# Fitting an antibody to the helices and loop of a MarR regulator

How does an antibody hold a surface that mixes greasy side chains, charges and exposed backbone? This site, on a MarR family transcriptional regulator from Pseudomonadota, presents all three across its helices and a short loop. Covering nonpolar atoms is generally favorable, but any polar group buried with them needs a partner to replace the water it loses.

Target sequence: MSTGFYKTMPEVDGRKRCVVGIRGQTEDPAYPVDIWFDSLKSVANVLSIENQQLLKIIAEYEPKTITELAALTGRAVSNVSRTLKTLKKYDLVTLIRSKNTLSARINHQEFVVVINNEK

Starting antibody Fv: VH: EVQLLESGGGLVQPGGSLRLSCAASGFTSRVIGESWVRQAPGKGLEWVSSIHSKSGSTYYADSVKGRFTISRDNSKNTLYLQMNSLRAEDTAVYYCARSTLGDGQPIGVLDVWGQGTTVTVSS VL: QAVLTQPASLSASPGASASLTCTLRSGISVGDQNIYWYQQKPGSPPQYLLRYSSDSDKQQGSGVPSRFSGSKDASANAGILLISGLQSEDEADYYCMIRNNFISVFGGGTKLTVL

Folding the sequences together gives this model.
């Protein structure tokens, strides 16, 4: 069947889940994949515990600037900026420009990584 | 402005439990997070645990994970540390500390500290 | 392999300068970190001194004299606390700290003696 016939993943406690696929390891998924990665290693690097914590801080505090986000995390601005560029590349955040400032919004809070080589 | 007062320290036997409290008063700054930091006699500072003020997410040092629980009662503006399965190496002065968001200022990390409360774990 | 390494002690004369180092473990770049500094006098809780990331991204603690300043030595992978114009009341223990998403790590501390 075409991808247009896939069922949407059921919500858990009213929360939508981002379906993460891995090229070559996610075959014929039961639900449409929201974000594709080239390897499990890149999933582990991008969705590390530190980056998941960062996404949660962005969701909870809604910082107005990257400088504020850096301060909230105790991390250097350059470090946070680099991480946000990576997260943006994988559609995990959206960067919003306002004059001379940049803020971030998360696109997803809960993730399901699908590995189904047997299907 | 912000004053933090720890209490609940004392002498306890190994394997025992103790609950520390940290009451906050006189503050108007927004609180981002709260932490427990301990200092064994003659030793340096060791971060123990933190709680995220808005989400309630908790974080623990490996040395206390599974034994200590940080929590907060917002109605009493009080931070707690439940310490179970206490060991001799948990003997220390326990400080509570806050990370605050200043009005128009950069966020301070562990910028307000209490006076500490002493925990002694001894047979 | 300690995450942050500080020399156990340092001595300097009144009126001189003291340079306190906080060396990060291999694999953690000082360029990526806010380096937080704390002063602790005997019988007292620590006091926040300052944070340093770069000359354009730093913070002095409330009431902390300008003779306290932060910097970094990238070649040594270290944060530096500089105390100029040393005074007898600067005799204290000094701790560095780094923080990542509410997880904090302190250095072992340096005892500064002013003689």
């Amino acid at each position: 069947m075409s991808t247009g016939f896939y069922k949407t993943m059921p919500e858990v406690d009213g929360r939508k889940r981002c379906v993460v696929g891995i090229r070559g390891q996610t075959e014929d998924p039961a639900y449409p994949v929201d974000i594709w990665f080239d390897s499990l290693k890149s999933v582990a690097n991008v969705l590390s515990i530190e980056n998941q914590q960062l996404l949660k801080i962005i969701a909870e505090y809604e910082p107005k600037t990257i400088t504020e986000l850096a301060a909230l995390t105790g991390r250097a601005v350059s470090n946070v900026s680099r991480t946000l560029k990576t997260l943006k590349k994988y559609d995990l955040v959206t960067l919003i420009r306002s004059k001379n400032t940049l803020s971030a919004r998360i696109n997803h809070q809960e993730f399901v990584v699908v590995i189904n080589n047997e299907k | 402005e912000v004053q933090l007062l720890e209490s609940g320290g004392g002498l306890v036997q190994p394997g025992g439990s103790l609950r520390l409290s940290c009451a906050a008063s006189g503050f108007t700054s927004r609180v981002i997070g709260e932490s427990w930091v301990r200092q064994a006699p003659g030793k340096g500072l060791e971060w123990v645990s933190s709680i995220h003020s808005k989400s309630g997410s908790t974080y623990y040092a490996d040395s206390v994970k599974g034994r200590f629980t940080i929590s907060r009662d917002n109605s009493k503006n009080t931070l707690y540390l439940q310490m179970n399965s206490l060991r001799a190496e948990d003997t220390a002065v326990y400080y509570c500390a806050r990370s605050t968001l200043g009005d128009g200022q950069p966020i301070g990390v562990l910028d307000v500290w209490g006076q500490g409360t002493t925990v002694t774990v001894s047979s | 392999q300690a995450v942050l390494t500080q020399p156990a002690s340092l001595s300097a004369s009144p009126g001189a300068s003291a340079s306190l180092t906080c060396t990060l473990r291999s694999g953690i770049s000082v360029g990526d970190q806010n380096i937080y500094w704390y002063q602790q006098k005997p019988g007292s809780p620590p006091q926040y001194l300052l944070r340093y990331s770069s000359d354009s991204d730093k913070q002095q603690g409330s009431g902390v004299p300008s003779r306290f300043s932060g910097s970094k030595d990238a070649s040594a992978n270290a944060g530096i606390l500089l105390i100029s114009g040393l005074q007898s009341e600067d005799e204290a223990d000094y701790y560095c700290m780094i923080r990542n998403n509410f997880i904090s790590v302190f250095g072992g501390g340096t005892k500064l003696t002013v003689l």

All structures here are computed, and every outcome comes from a predicted score for the interface rather than from a measurement. Residues are numbered sequentially along each chain, not by an antibody scheme. The mutants form a ranked series, each made from and compared with the reference, meaning the best design so far.

## Around the target's Y61 and I57

Q: What does heavy-chain I32M do together with light-chain N101G?

A: Heavy-chain I32, in CDR-H1, rests against target Y61 and L72, and its backbone hydrogen-bonds to Y61. Light-chain N101, in CDR-L3, lies against target Q53 and I57 and hydrogen-bonds to Q53 and the backbones of E50 and T73. The mutant scores below the reference and is dropped. Its pose cannot be modelled reliably. Methionine is more flexible than isoleucine and glycine removes a side chain, but neither change can be blamed alone.

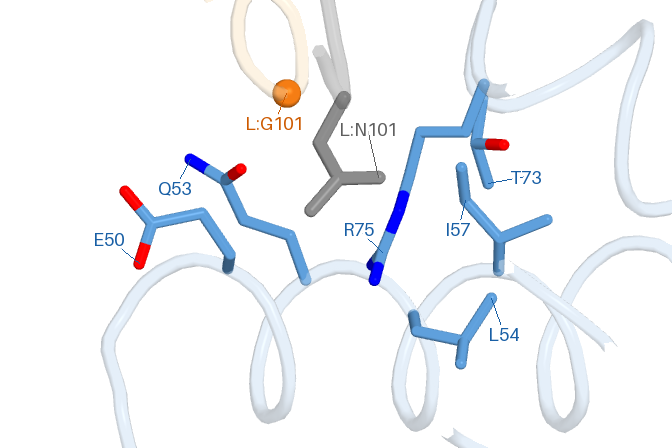
Light-chain N101G, with the old side chain in gray, the new residue in orange and target E50, Q53, L54, I57, T73 and R75 in blue. In every panel, a dashed line is a polar contact in that particular model; the text counts only contacts that most of the models share.

Q: How does heavy-chain H52D fare?

A: This CDR-H2 histidine touches target Y61 and hydrogen-bonds to it. The mutant scores above the reference and replaces it. Aspartate keeps both contacts, and light-chain D32 gains a backbone-to-backbone hydrogen bond with target A76. A compact carboxylate may be a better partner for the tyrosine hydroxyl than the histidine ring is.

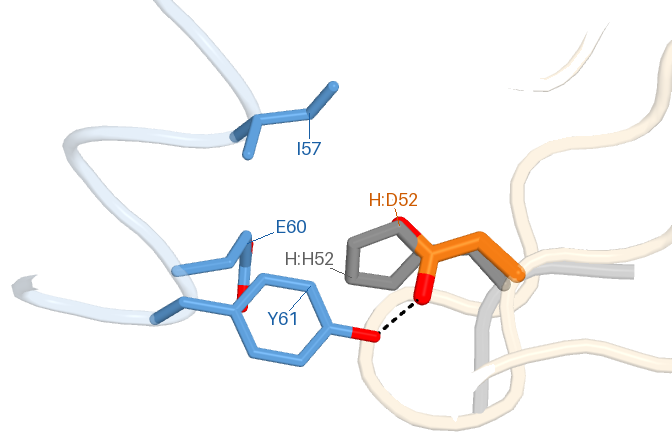
Heavy-chain H52D beside target I57, E60 and Y61.

Q: What happens with heavy-chain I32F?

A: The isoleucine sits against target Y61 and L72, with its backbone bonded to Y61. With phenylalanine, the design scores far below the reference, so isoleucine stays. No trustworthy pose emerges, but a plausible reading is that the large, rigid ring does not fit a space suited to an aliphatic side chain.

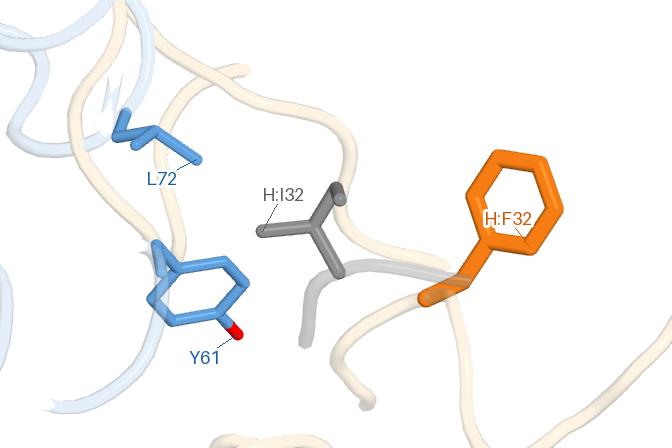
Heavy-chain I32F laid onto the earlier design's pose, with target Y61 and L72.

Q: And heavy-chain D52F?

A: The aspartate contacts target Y61 and shares a hydrogen bond with it. This mutant scores far below the reference and is set aside. Its placement on the target is uncertain. Phenylalanine is bulkier than aspartate or histidine and lacks their hydrogen-bonding atoms, which suggests that the position needs a polar partner for the tyrosine.

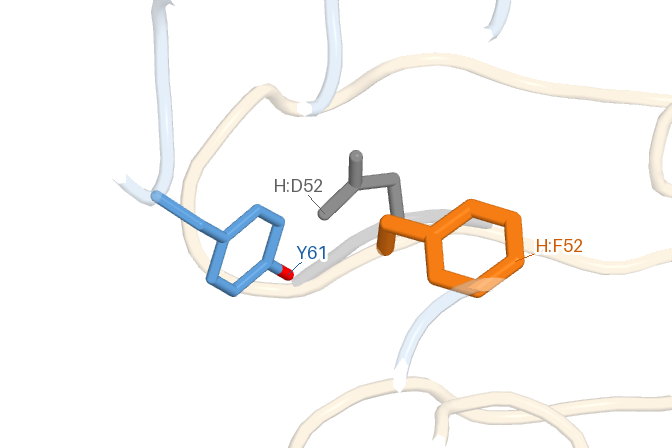
Heavy-chain D52F laid onto the earlier design's pose, with target Y61.

## The target's loop and the adjoining helix end

Q: What is the effect of light-chain N34Q?

A: This CDR-L1 asparagine lies against target G74 and hydrogen-bonds to the backbone of G74 and R75. The mutant scores far above the reference and is carried forward. Glutamine touches both loop residues, bonds to the R75 backbone and pairs its own backbone with that of G74. Light-chain R99 gains a hydrogen bond to the target's A71 backbone.

Some contacts lapse: heavy-chain S55 with target E60, light-chain F102 with target I57, and a backbone hydrogen bond from light-chain D32 to target N79. The extra methylene probably lets the amide fit the loop well enough to outweigh them.

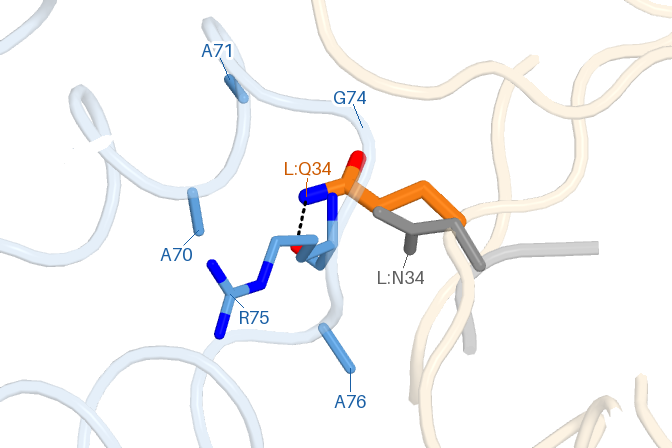
Light-chain N34Q with target A70, A71, G74, R75 and A76.

Q: Where does light-chain R99K rank?

A: The CDR-L3 arginine hydrogen-bonds to the backbone of target A71 and L72 and leans on G74. The mutant scores about level with the reference, which is retained. Lysine keeps the L72 bond and the G74 contact but gives up the bond to A71. Either long, positive side chain seems able to serve the carbonyls at this helix end.

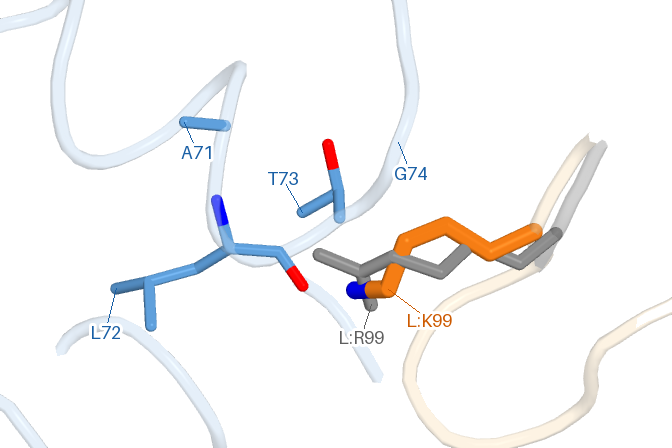
Light-chain R99K with target A71, L72, T73 and G74.

Q: What if heavy-chain V109G accompanies light-chain R99K?

A: The CDR-H3 valine only grazes target A71, while the arginine bonds to the A71 and L72 backbone and touches G74. The pair scores above the reference, and both changes are adopted. Glycine makes no lasting target contact, and lysine behaves as before.

Elsewhere, heavy-chain R30 gains a salt bridge with target E68, and heavy-chain P106 meets target T67. Heavy-chain K54 trades its contacts with target E60 for a backbone hydrogen bond to Y61, and heavy-chain I107 leaves target A71. Since R99K alone is neutral, the gain points to V109G, at least alongside lysine. Removing the valine side chain may let CDR-H3 settle differently.

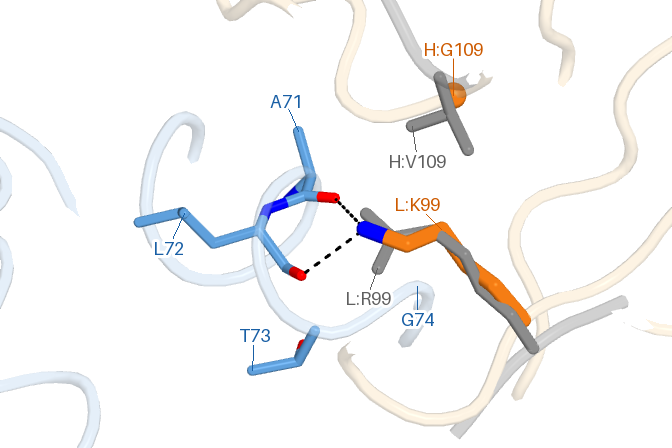
Light-chain R99K and heavy-chain V109G with target A71, L72, T73 and G74.

Q: How does light-chain K99S compare?

A: The lysine hydrogen-bonds to the target's L72 backbone and rests on G74. Serine scores below the reference, so lysine remains. The new side chain merely brushes target T73 and G74. Light-chain S53 and D57 pick up contacts with target A76 and V77, respectively, while heavy-chain S57 loses its hydrogen bond to target K56. Serine is probably too short to reach the carbonyl that both lysine and arginine engage.

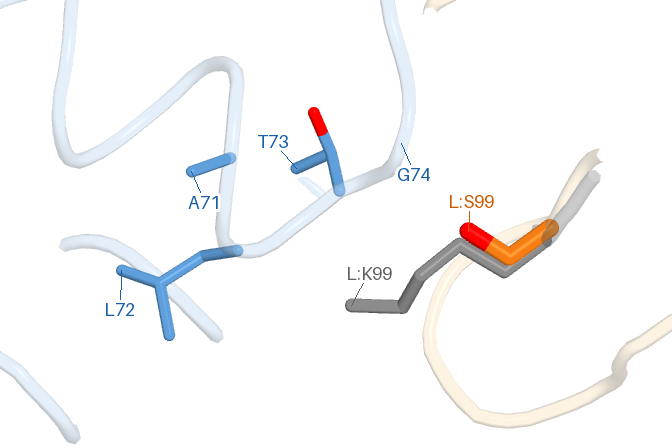
Light-chain K99S with target A71, L72, T73 and G74.

## The helical surfaces on either side of the loop

Q: What comes of heavy-chain S55T with light-chain D57E?

A: The CDR-H2 serine has only glancing contact with target K56 and E60, as does the CDR-L2 aspartate with target T67 and V77. The mutant scores about the same as the reference and is not kept. Threonine now sits against E60, and glutamate touches V77 and bonds to its backbone. Heavy-chain K54 also meets target E60 and light-chain K99 meets target T73, while light-chain F102 loses contact with target I57. The added contacts bring no clear benefit, perhaps because they are peripheral.

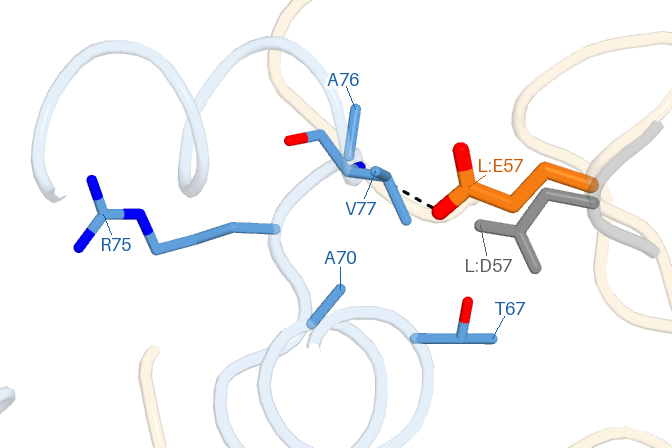
Light-chain D57E with target T67, A70, R75, A76 and V77.

Q: What does heavy-chain R30N do?

A: This CDR-H1 arginine forms a salt bridge with target E68. The mutant roughly ties with the reference, and arginine stays. Asparagine has no steady contact with the target, so the bridge appears to be worth little, as is common for charge pairs that compete with water.

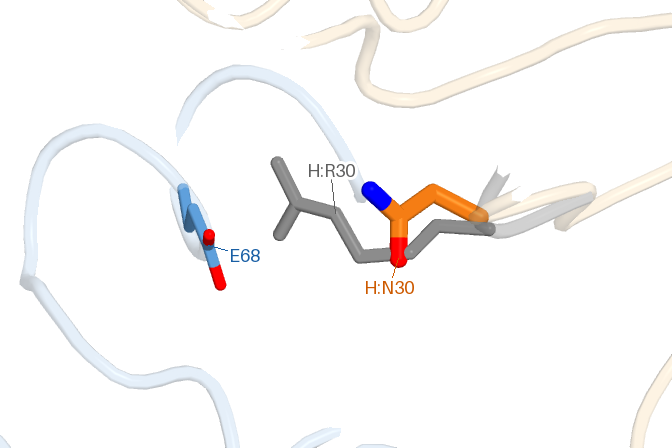
Heavy-chain R30N with target E68.

Q: How does the design respond to heavy-chain I32L?

A: Isoleucine touches target Y61 and L72 and bonds to Y61 through its backbone. Leucine scores on a par with the reference, which stands. It reproduces all of these contacts. Set beside the phenylalanine result, this suggests that a medium-sized aliphatic side chain fits here with either branching pattern.

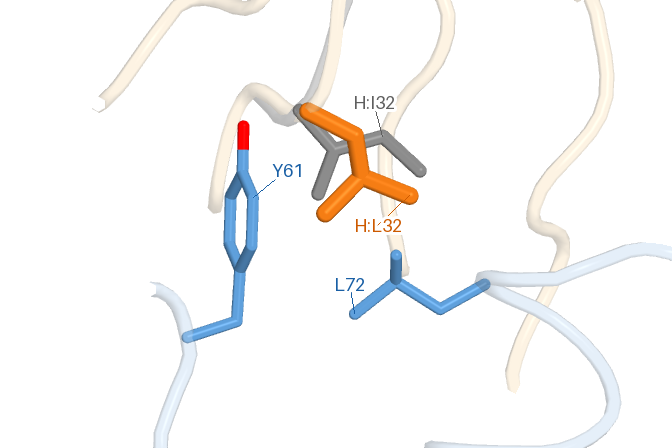
Heavy-chain I32L with target Y61 and L72.

Q: What about light-chain G31D?

A: This CDR-L1 glycine is just within reach of target A76 and S78. The score is essentially unchanged from the reference, and glycine is retained. Aspartate skims the same residues, so its charge probably stays in solvent.

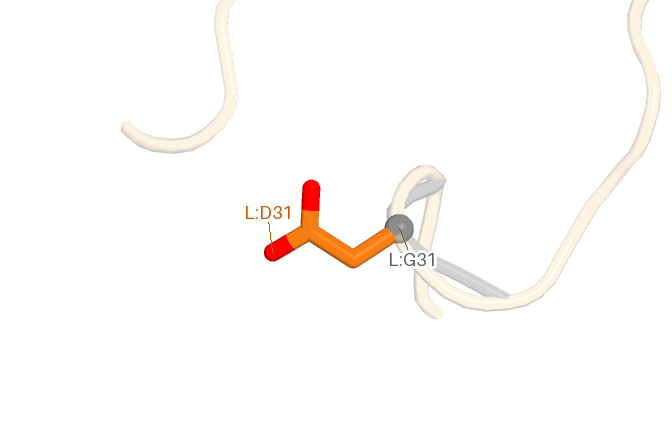
Light-chain G31D, with no target residue near enough to be drawn.

Q: What follows from heavy-chain R30Q plus light-chain D32L?

A: The arginine pairs with target E68. The aspartate forms a salt bridge with target R82, touches and hydrogen-bonds to N79, and bonds backbone to backbone with A76. The mutant scores about even with the reference, and neither change is adopted.

Both salt bridges disappear, and glutamine only brushes target Y61. Leucine keeps the A76 bond, lies against N79 and bonds to it through its own backbone. Light-chain S53 gains contact with target A76, and light-chain D57 touches target V77 and bonds to its backbone. Either the bridges matter little or the new contacts offset their loss.

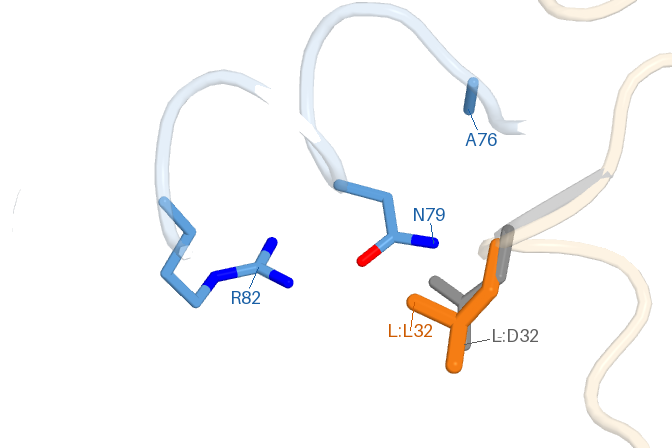
Light-chain D32L with target A76, N79 and R82.

## CDR-H3 and the target's T67 and E68

Q: How does heavy-chain P106E rank?

A: The proline rests against target T67 and E68. Glutamate scores much like the reference and is not carried forward. It keeps both contacts and adds target A71, but brings its negative charge close to E68. Extra contact and repulsion may cancel, or the position may simply be tolerant.

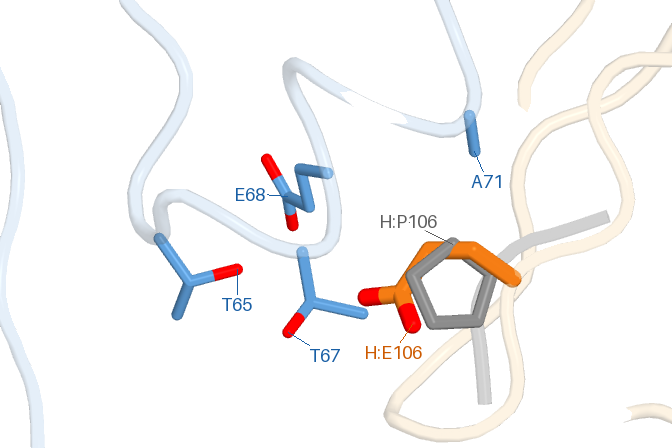
Heavy-chain P106E with target T65, T67, E68 and A71.

Q: And heavy-chain P106T?

A: The starting point is again proline against target T67 and E68. The mutant scores about level with the reference, leaving proline in place. Threonine touches target E68 and A71 and lets go of T67. With such different side chains faring alike, the proline ring seems dispensable.

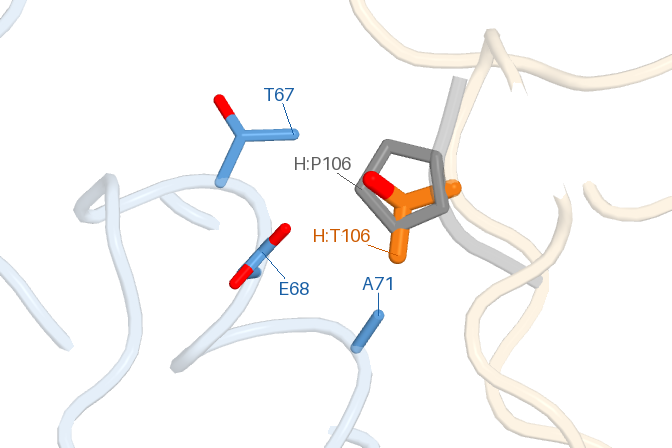
Heavy-chain P106T with target T67, E68 and A71.

## Along the target helix from Q53 to Y61

Q: What happens when heavy-chain S53W joins light-chain N101F?

A: In the reference, the serine makes faint contact with target Y61, while the asparagine touches target I57 and bonds backbone to backbone with T73. The pair scores about the same as the reference and is not kept. Tryptophan's backbone hydrogen-bonds to Y61. Phenylalanine preserves the T73 bond and spreads over target Q53, L54, I57 and T73, and heavy-chain Y59 gains a hydrogen bond to target Q53. Both rings appear to fit, but the contacts do not explain the lack of gain.

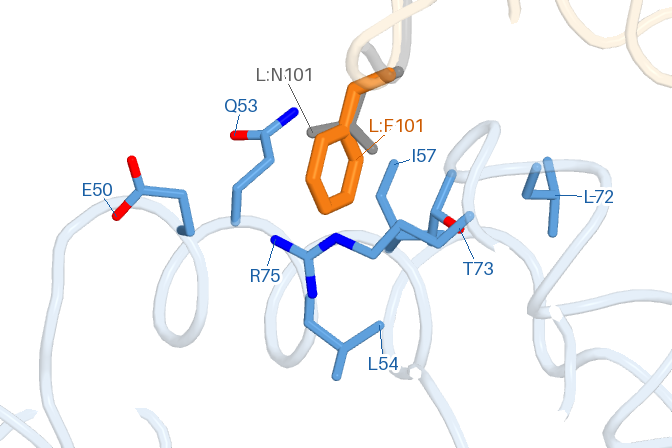
Light-chain N101F with target E50, Q53, L54, I57, L72, T73 and R75.

## The whole interface

The best design combines heavy-chain H52D/V109G with light-chain N34Q/R99K. It scores far above the start, and its interface is predicted with confidence.

Final sequence: VH: EVQLLESGGGLVQPGGSLRLSCAASGFTSRVIGESWVRQAPGKGLEWVSSIDSKSGSTYYADSVKGRFTISRDNSKNTLYLQMNSLRAEDTAVYYCARSTLGDGQPIGGLDVWGQGTTVTVSS VL: QAVLTQPASLSASPGASASLTCTLRSGISVGDQQIYWYQQKPGSPPQYLLRYSSDSDKQQGSGVPSRFSGSKDASANAGILLISGLQSEDEADYYCMIKNNFISVFGGGTKLTVL

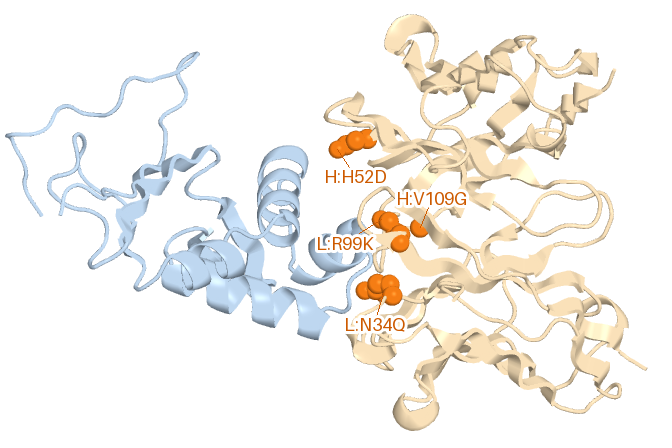
The final complex, with the target in pale blue, the binder in pale orange and the side chains that differ from the start as orange spheres.

The predictions favor a binder that holds both the target's Y61 and L72 patch and its backbone from L72 to R75. At the patch, they favor isoleucine or leucine at heavy-chain 32 and a compact hydrogen-bonding residue, aspartate ahead of histidine, at heavy-chain 52. Along the backbone, they favor glutamine at light-chain 34 and a long, positive donor, lysine or arginine, at light-chain 99. Glycine is preferred to valine at heavy-chain 109, at least with that lysine present.

Heavy-chain 30 and 106 and light-chain 31 accept the alternatives tried, and extra contacts or salt bridges do not reliably improve predicted binding. What the predictions warn against is phenylalanine at heavy-chain 32 or 52, and a side chain at light-chain 99 too short to reach the target's backbone.